Target, an MmcQ/YjbR family DNA-binding protein from Prevotella (possibly just one domain): MNIEDLRSFFLSLSGNVVEKFPFQQFKTARNALAFYTGGHIFCYSDINELRHVTVKYRKEDMSASLEEYDCLELPYYGNLKYWIGTDATRAEMALLKRLITDSFRLTGKKK

Starting minibinder: GPEEERLIEVARENAALLLNAMMGKAEHEIERLKKEGASEEEIAKAEKVYEALDKYHNKNASEYGDDDPIDFDEFLSFIESNPDIKEIAKEIV

A model of the two together, with the target as the first chain:
């Protein structure tokens, strides 16, 4: 998957998805593109590497999901309380789309 | 100095993102120490740093909010209160 494929999928979810680089002042995640719904981030990924597509996730589900799916991991950057990482180079597309959709919906419910 | 000025600038503009990045880095440090077989004392010290960050975060965040606004002056004072917390922030910015 490349970043353009990811953007196309996000736009298919809603016309209200906004893209920003909120981590430009930080050393580690400077190149992370973040996708917003309702003013809140629901997904971010380094624009040069898709091994770390990071989505919002329920903490209570994290341990079981990490055991079930080899392509899921602790997030490379950001608060482990809210986020789970995916290796988009290994994830099945259906799983990745579900995770992104779930994150989008979870984030939208907060507002 | 220049490092302190950059920290202040980032905290002013992006306090919630900075706090959440600090929490992630602190938790990754705990995981690293456990994997490497570090002493109980080293792990406990790292866990206390995370606990302070988590307590501060929970005081200022809604139940579901990872990016709720944080008061800049209070946050900067919190960062300055603990050298280990300040060091984490410096490593991020």
């Amino acid at each position: 998957m490349n970043i353009e494929d990811l953007r196309s999928f996000f736009l298919s979810l809603s016309g209200n998805v906004v893209e920003k680089f909120p981590f430009q002042q930080f050393k580690t995640a400077r190149n992370a593109l973040a996708f917003y719904t309702g003013g809140h981030i629901f997904c971010y990924s380094d624009i040069n590497e898709l091994r770390h597509v990071t989505v919002k996730y329920r903490k209570e589900d994290m341990s079981a999901s990490l055991e079930e799916y080899d392509c899921l991991e602790l997030p490379y950057y950001g608060n482990l309380k809210y986020w789970i990482g995916t290796d988009a180079t290994r994830a099945e597309m259906a799983l990745l789309k579900r995770l992104i959709t779930d994150s989008f919906r979870l984030t939208g419910k907060k507002k | 100095g220049p490092e302190e000025e950059r920290l202040i600038e980032v905290a002013r503009e992006n306090a919630a993102l900075l706090l959440n990045a600090m929490m992630g880095k602190a938790e990754h440090e705990i995981e690293r120490l456990k994997k490497e077989g570090a002493s109980e004392e080293e792990i406990a010290k790292a866990e206390k740093v995370y606990e302070a960050l988590d307590k501060y975060h929970n005081k200022n965040a809604s139940e579901y909010g990872d990016d709720d606004p944080i008061d800049f002056d209070e946050f900067l004072s919190f960062i300055e209160s603990n050298p280990d917390i300040k060091e984490i922030a410096k490593e991020i910015v």

The binder's first helix lies against two target loops, one carrying Pro22, Phe23 and Phe26, the other running from Pro75 to Tyr82. Its second helix faces target Lys81, and the loop that follows reaches target His40, Lys56 and Lys110. All structures and binding effects here are computed, and nothing has been measured. Every mutation is in the binder, and each design is built on and compared with the best design so far.

The first design, p.Asn20Gln with p.Met23Ser and p.Glu27Tyr, is predicted to bind about as well as the start and is not kept. On the first helix, Gln20 retains the amide's hydrogen bond to target Asn79, and Ser23 still touches that residue. Tyr27 adds target Leu74 to the existing Leu80 contact, while binder His28 loses Leu80.

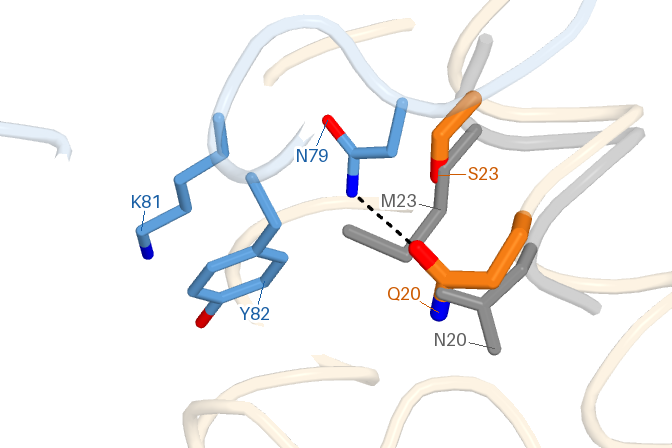
p.Asn20Gln and p.Met23Ser near target Asn79, Lys81 and Tyr82, with old side chains gray, new ones orange and target residues blue. Throughout, dashed lines are the polar contacts of just the one model drawn; the text goes by what most predictions agree on, which may be fewer bonds.

With p.Ala21Val, p.Gly24Leu and p.Asn58Asp, predicted binding is weaker. Val21 trades target Tyr77 for Phe23 and Phe26, and Leu24 presses on target Pro75 to Tyr77 where glycine made little contact. Asp58 turns a hydrogen bond with target Lys81 into a salt bridge. Several first-helix contacts disappear, so the added bulk may displace that helix.

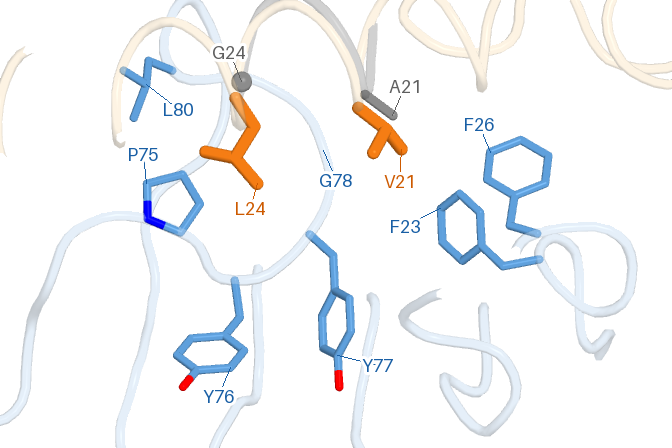
p.Gly24Leu and p.Ala21Val with target Phe23, Phe26, Pro75, Tyr76 and Tyr77.

Combining p.Glu13Lys, p.Leu17Glu and p.Asp67Glu also gives a design predicted to bind more weakly. Lys13 loses the hydrogen bond to target Gln25, and Glu67 the one to target His40. Glu17 hydrogen-bonds to target Tyr36 but leaves Phe26, and its charge probably suits these hydrophobic surroundings poorly.

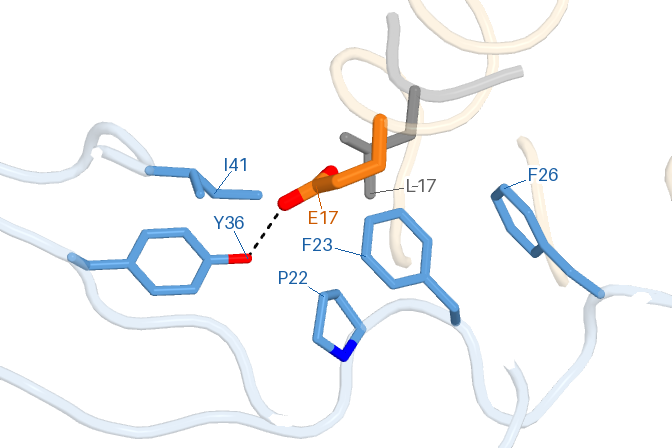
p.Leu17Glu among target Pro22, Phe23, Phe26, Tyr36 and Ile41.

Next come p.Glu9Ala, p.Leu18Phe and p.Asp66His, and the model expects weaker binding. Glu9 had little contact to lose, and Phe18 meets target Phe26 as leucine did. The likelier cost is in the binder's loop, where His66 rests against target Lys56, Tyr82 and Trp83 but forfeits the salt bridge to Lys56.

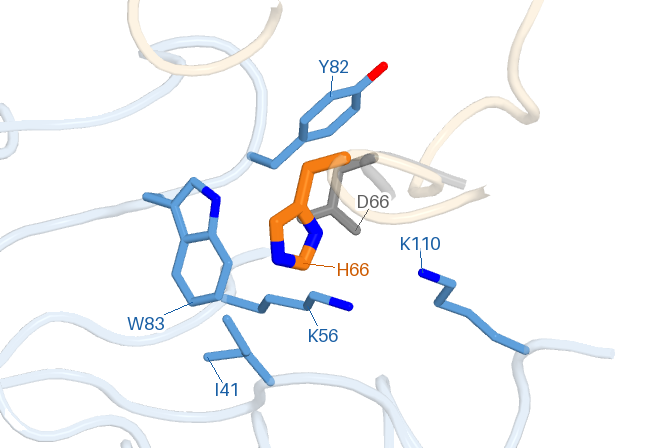
p.Asp66His near target Lys56, Tyr82 and Trp83.

The design with p.Asn20Lys, p.Asp54Glu and p.Asp67Pro is predicted to bind far more weakly. The original residues made polar contacts with target Asn79, Lys81 and His40, respectively. The new complex cannot be placed reliably, so there are no new contacts to explain the drop.

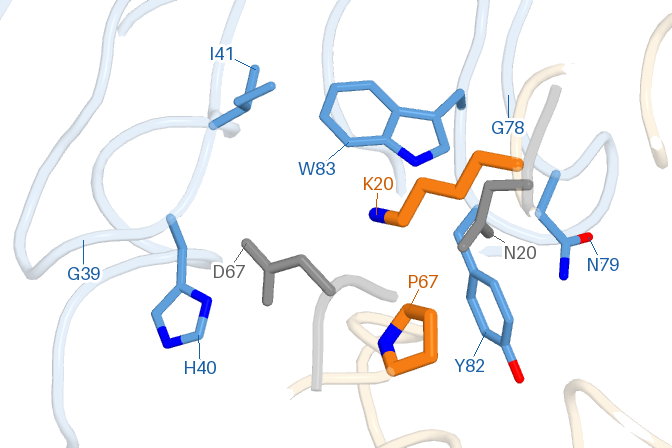
p.Asn20Lys and p.Asp67Pro with target His40, Asn79 and Trp83.

A design carrying p.Glu51Ala, p.Asn58Asp and p.Glu80Arg is predicted to bind more tightly and becomes the best design so far. Positions 51 and 80, on the second and third helices, have no lasting target contact before or after. Asp58 again forms a salt bridge with target Lys81. That charge pairing is the plausible gain, though the mutation is never tested alone.

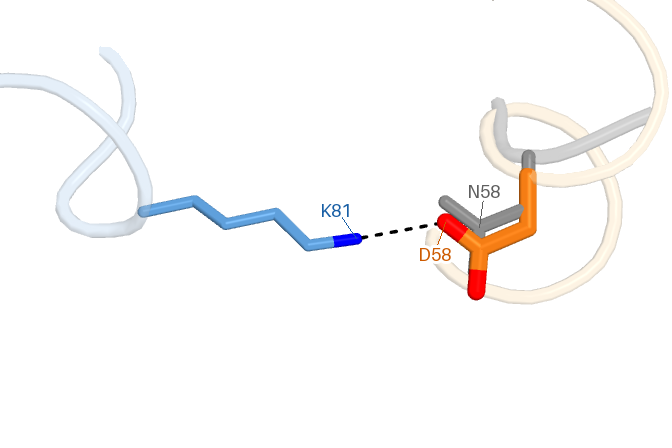
p.Asn58Asp beside target Lys81.

Adding p.Glu36Ala, p.Lys48Ala and p.Ala61Leu weakens predicted binding. None of these positions holds a target contact in either form. Elsewhere, binder Asn14 and Leu18 come off target Phe26, which hints at an indirect effect, but the cause is unclear.

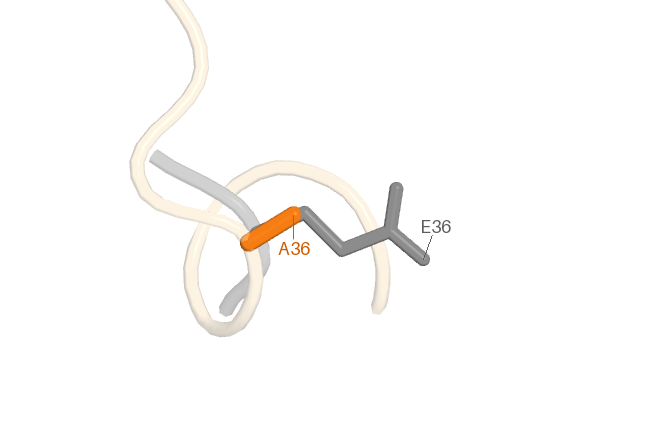
p.Glu36Ala, with no target residue close enough to draw.

With p.Asn20Met, p.Glu27Ala and p.Glu31Asp, the binder is predicted to bind more tightly, and all three are carried forward. Asn20 hydrogen-bonded to target Asn79, whereas Met20 nestles among target Tyr44, Tyr77, Gly78 and Trp83 and makes a backbone hydrogen bond with Gly78. A flexible, nonpolar side chain should suit this aromatic pocket. Ala27 keeps target Leu80 and Asp31 newly reaches Leu74, so they may share the credit. Binder Tyr50 also gains a hydrogen bond to the target's Leu80 backbone.

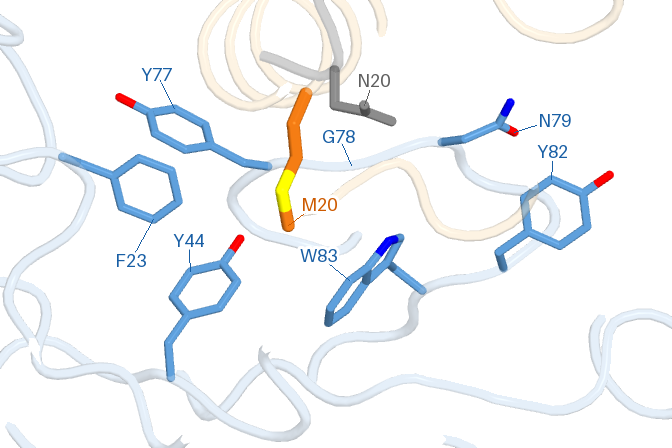
p.Asn20Met among target Tyr44, Tyr77, Gly78, Asn79 and Trp83.

Predicted binding hardly moves with p.Leu17Asn, p.Ile30Val and p.Ile92Val, so they are left out. Asn17 loses target Pro22 but stays on Phe23 and Phe26. Position 30 remains off the interface, and Val92 preserves both the contact with target Phe26 and the backbone hydrogen bond to Lys27.

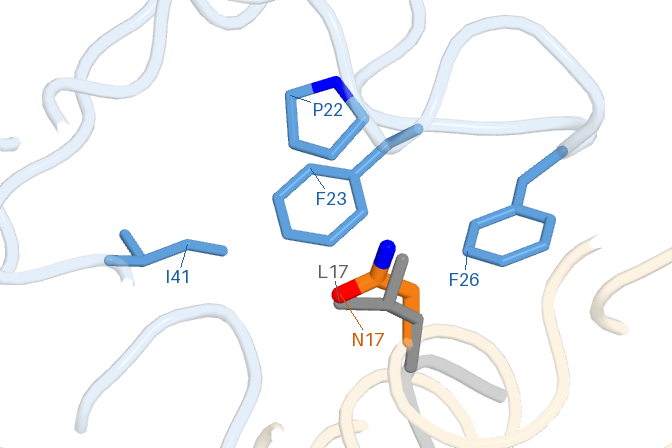
p.Leu17Asn near target Pro22, Phe23 and Phe26.

The combination of p.Glu13Ile, p.Ala21Gly and p.Asp31His is predicted to bind more weakly. Ile13 gains contact with target Gln25, and His31 stays on Leu74. Gly21, however, lacks the methyl group that sat against target Phe26 and Tyr77. Glycine may also loosen the helix, which would fit binder Asn14 and Leu17 slipping off Phe26.

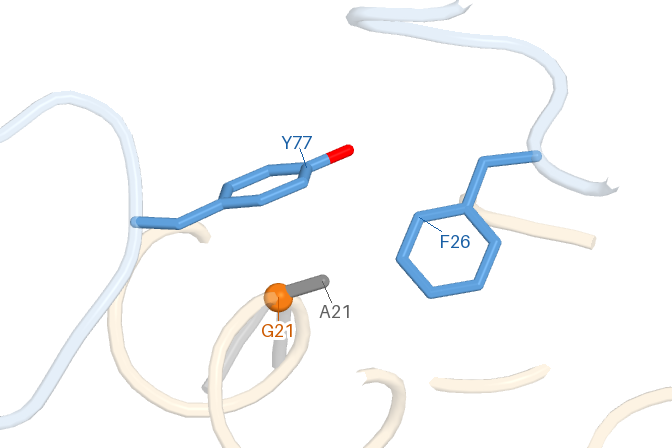
p.Ala21Gly beside target Phe26 and Tyr77.

After p.Glu13Asp, p.Asp54Glu and p.Glu91Gln, predicted binding is much the same, and the best design so far stands. Positions 13 and 91 only graze the target. The longer Glu54 still touches target Lys81 but loses the salt bridge and the hydrogen bond to Asn79. A new salt bridge between binder Glu63 and target Lys59 may compensate.

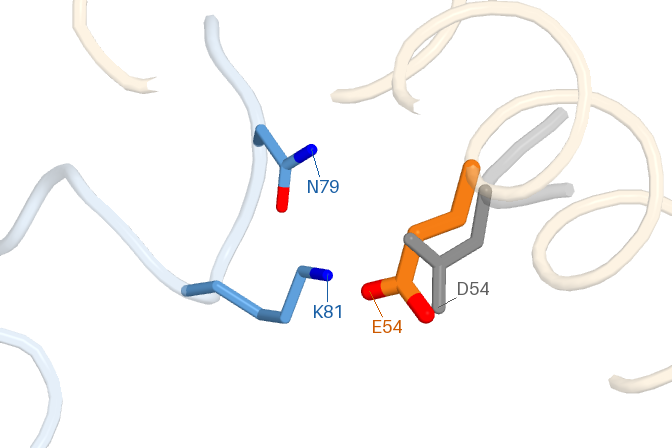
p.Asp54Glu near target Asn79 and Lys81.

Replacing acids through p.Asp58Phe, p.Glu63Ile and p.Asp66Ile leads to weaker predicted binding. Ile63 keeps target Tyr82, but Phe58 abandons Lys81. Ile66 lies against target Ile41, Tyr44 and Trp83, giving up the His40 hydrogen bond and Lys56 salt bridge. Hydrophobic contact seems a poor substitute for these charge pairs.

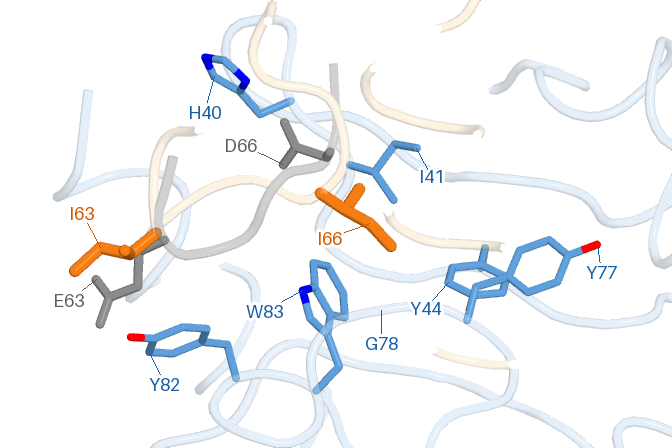
p.Asp66Ile and p.Glu63Ile with target His40, Ile41, Tyr44, Tyr82 and Trp83.

The design with p.Met20Trp, p.Ala21Arg and p.Tyr64Phe is expected to bind more weakly. Trp20 stays in the pocket but loses target Tyr77 and the backbone bond to Gly78, while Arg21 reaches out to hydrogen-bond with target Thr28 and Ala29. Phe64 moves from target Tyr82 and Trp83 toward Lys110. The larger helix residues may fit poorly despite their new contacts.

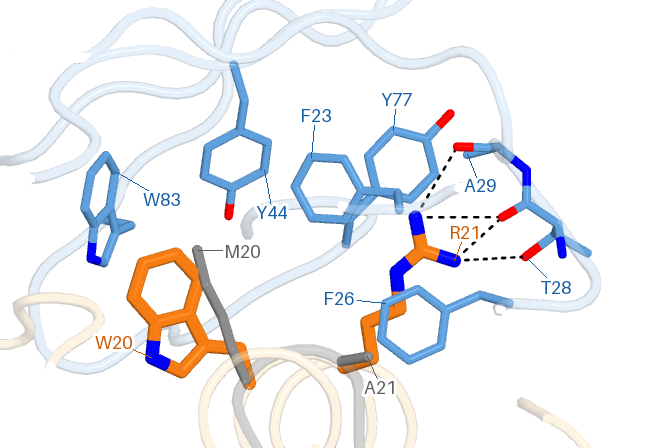
p.Met20Trp and p.Ala21Arg with target Phe26, Thr28, Tyr44, Tyr77 and Trp83.

Introducing p.Arg6Pro, p.Glu63Met and p.Ile92Val makes no clear difference to predicted binding, and none is kept. Pro6 drops a hydrogen bond to the target's Gln25 backbone, and Val92 leaves Phe26 while still bonding to Lys27. Met63 adds target Leu106 to its Tyr82 contact, perhaps balancing the losses.

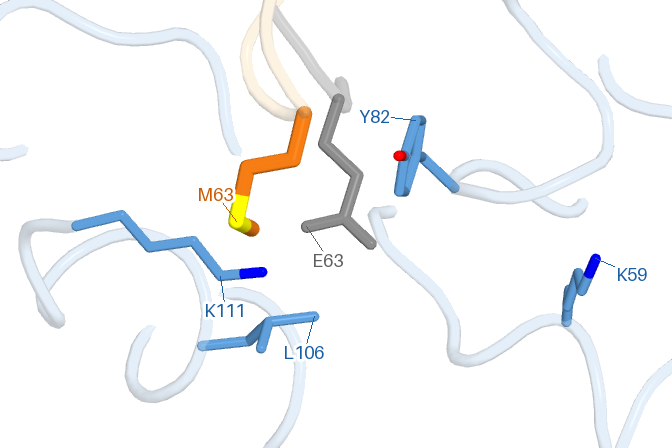
p.Glu63Met near target Lys59, Tyr82 and Leu106.

For p.Leu17Ala, p.Asp58His and p.Lys90Arg, the prediction is weaker binding. Ala17 loses target Pro22, but so did Asn17 without evident cost, and position 90 only brushes target Lys27 either way. That points tentatively to His58, which gives up the salt bridge with target Lys81, or to binder Met20 losing target Tyr44 and Tyr77.

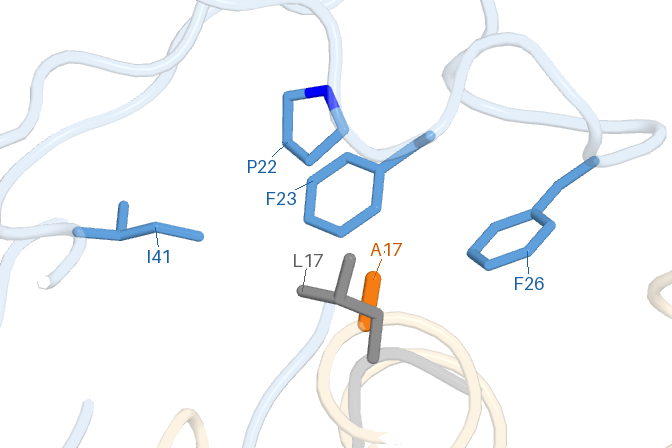
p.Leu17Ala near target Pro22, Phe23 and Phe26.

Together, p.Tyr50Leu, p.Tyr64Phe and p.Asp68Arg are predicted to make the binder bind far more weakly. Leu50 loses both the packing and the hydrogen bond with target Leu80. Phe64 again leaves target Tyr82 and Trp83 for Lys110. Arg68 replaces an acid that paired with Lys110, and like charges probably keep them apart.

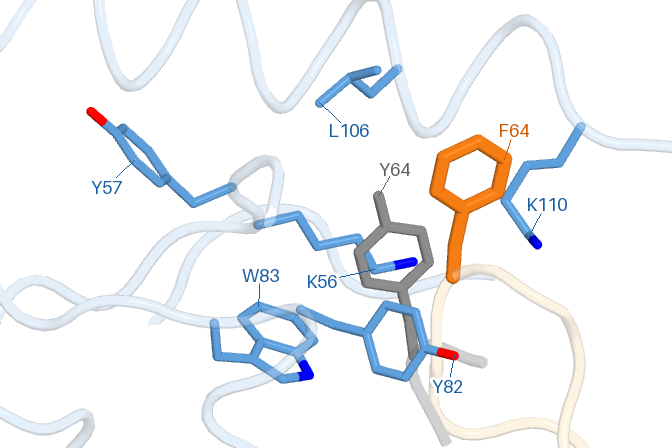
p.Tyr64Phe with target Lys56, Tyr82, Trp83 and Lys110.

Predicted binding also falls steeply with p.Ala27Trp, p.Asp58Gln and p.Tyr64Asp. Trp27 adds target Leu74 to its Leu80 contact, but binder His28 and Asp31 lose Leu74. Neutral Gln58 cannot form a salt bridge with target Lys81. Asp64 touches only target Lys110, giving up the tyrosine's contacts with Lys56, Tyr82 and Trp83.

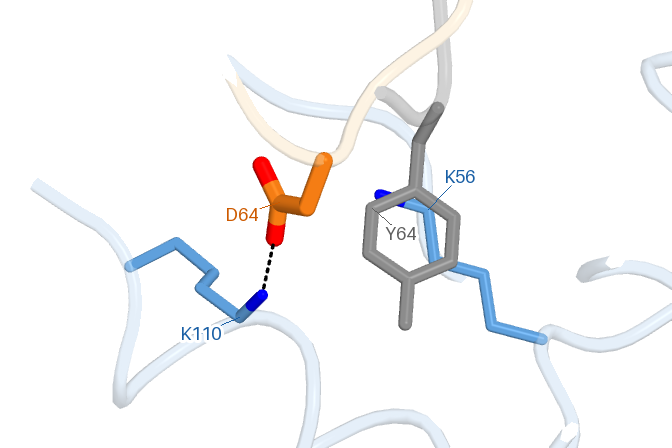
p.Tyr64Asp near target Lys56 and Lys110, with the old binder laid onto the new pose.

The design with p.Met23Gln, p.Asp31Glu and p.Glu91Asp is predicted to bind about equally well and is not adopted. Gln23 stays on target Asn79, adding a hydrogen bond to its backbone and contact with Gly78, while binder Met20 loses target Tyr44. The two acid swaps leave their contacts as they were.

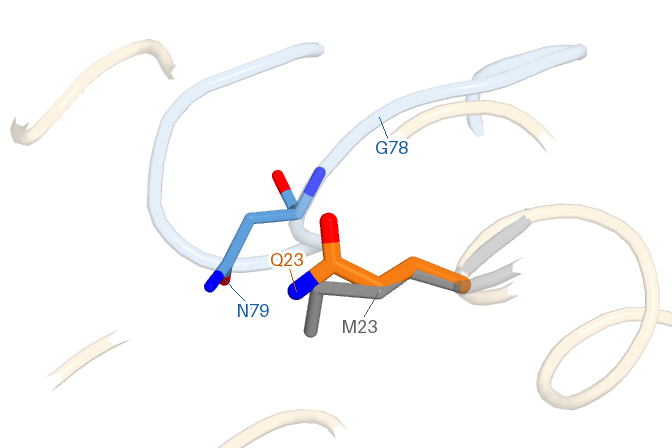
p.Met23Gln beside target Gly78 and Asn79.

With p.Met20Asp, p.Pro69Lys and p.Arg80Glu, the binder is predicted to bind much more weakly. Positions 69 and 80 remain away from the target. Asp20 hydrogen-bonds to target Asn79 and Tyr82 but loses Tyr44, Tyr77 and Trp83, suggesting that a short, charged side chain cannot replace methionine in the pocket.

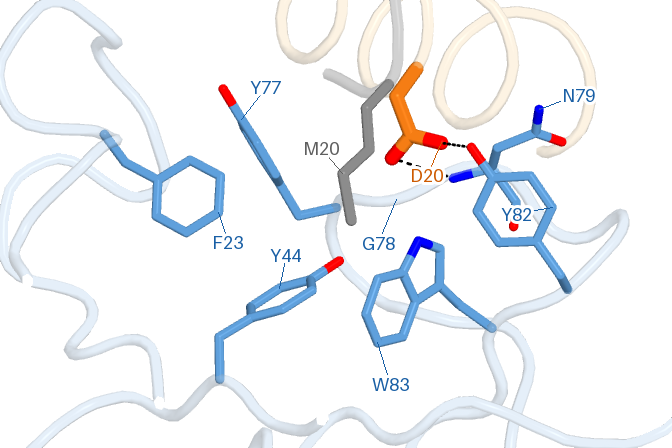
p.Met20Asp with target Tyr44, Tyr77, Asn79, Tyr82 and Trp83.

The best design overall combines p.Glu51Ala, p.Asn58Asp and p.Glu80Arg with p.Asn20Met, p.Glu27Ala and p.Glu31Asp. It is predicted to bind far more tightly than the start, with a confidently modelled interface.

Its sequence: GPEEERLIEVARENAALLLMAMMGKAAHEIDRLKKEGASEEEIAKAEKVYAALDKYHDKNASEYGDDDPIDFDEFLSFIRSNPDIKEIAKEIV

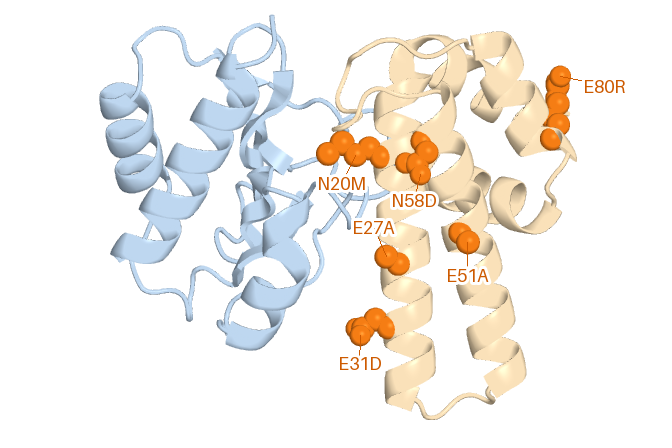
The whole final complex, with the target pale blue, the binder pale orange and side chains that differ from the start as orange spheres.

Since the mutations always come in groups, what this target wants at each position is an inference. On the first helix, the predictions favor a flexible hydrophobic residue, methionine, at binder position 20 to fill the pocket of target Tyr44, Tyr77 and Trp83. Designs with a charge or tryptophan there do worse. They favor alanine at 21, against target Phe26 and Tyr77, over anything larger or smaller that was tried. Leucine or asparagine serves at 17, and positions 23, 63 and 92 tolerate some variation.

Farther along, the predictions favor aspartates facing the target's lysines, most consistently binder Asp58 for Lys81 and Asp66 for Lys56, with thinner evidence for Asp68 and Lys110. They also favor keeping binder Tyr64 against target Tyr82, Tyr50 against Leu80 and Asp67 beside His40. Avoid neutralizing or reversing those acids, and avoid crowding positions 21 and 24, where bulkier side chains gain contacts in designs that are nonetheless predicted to bind more weakly.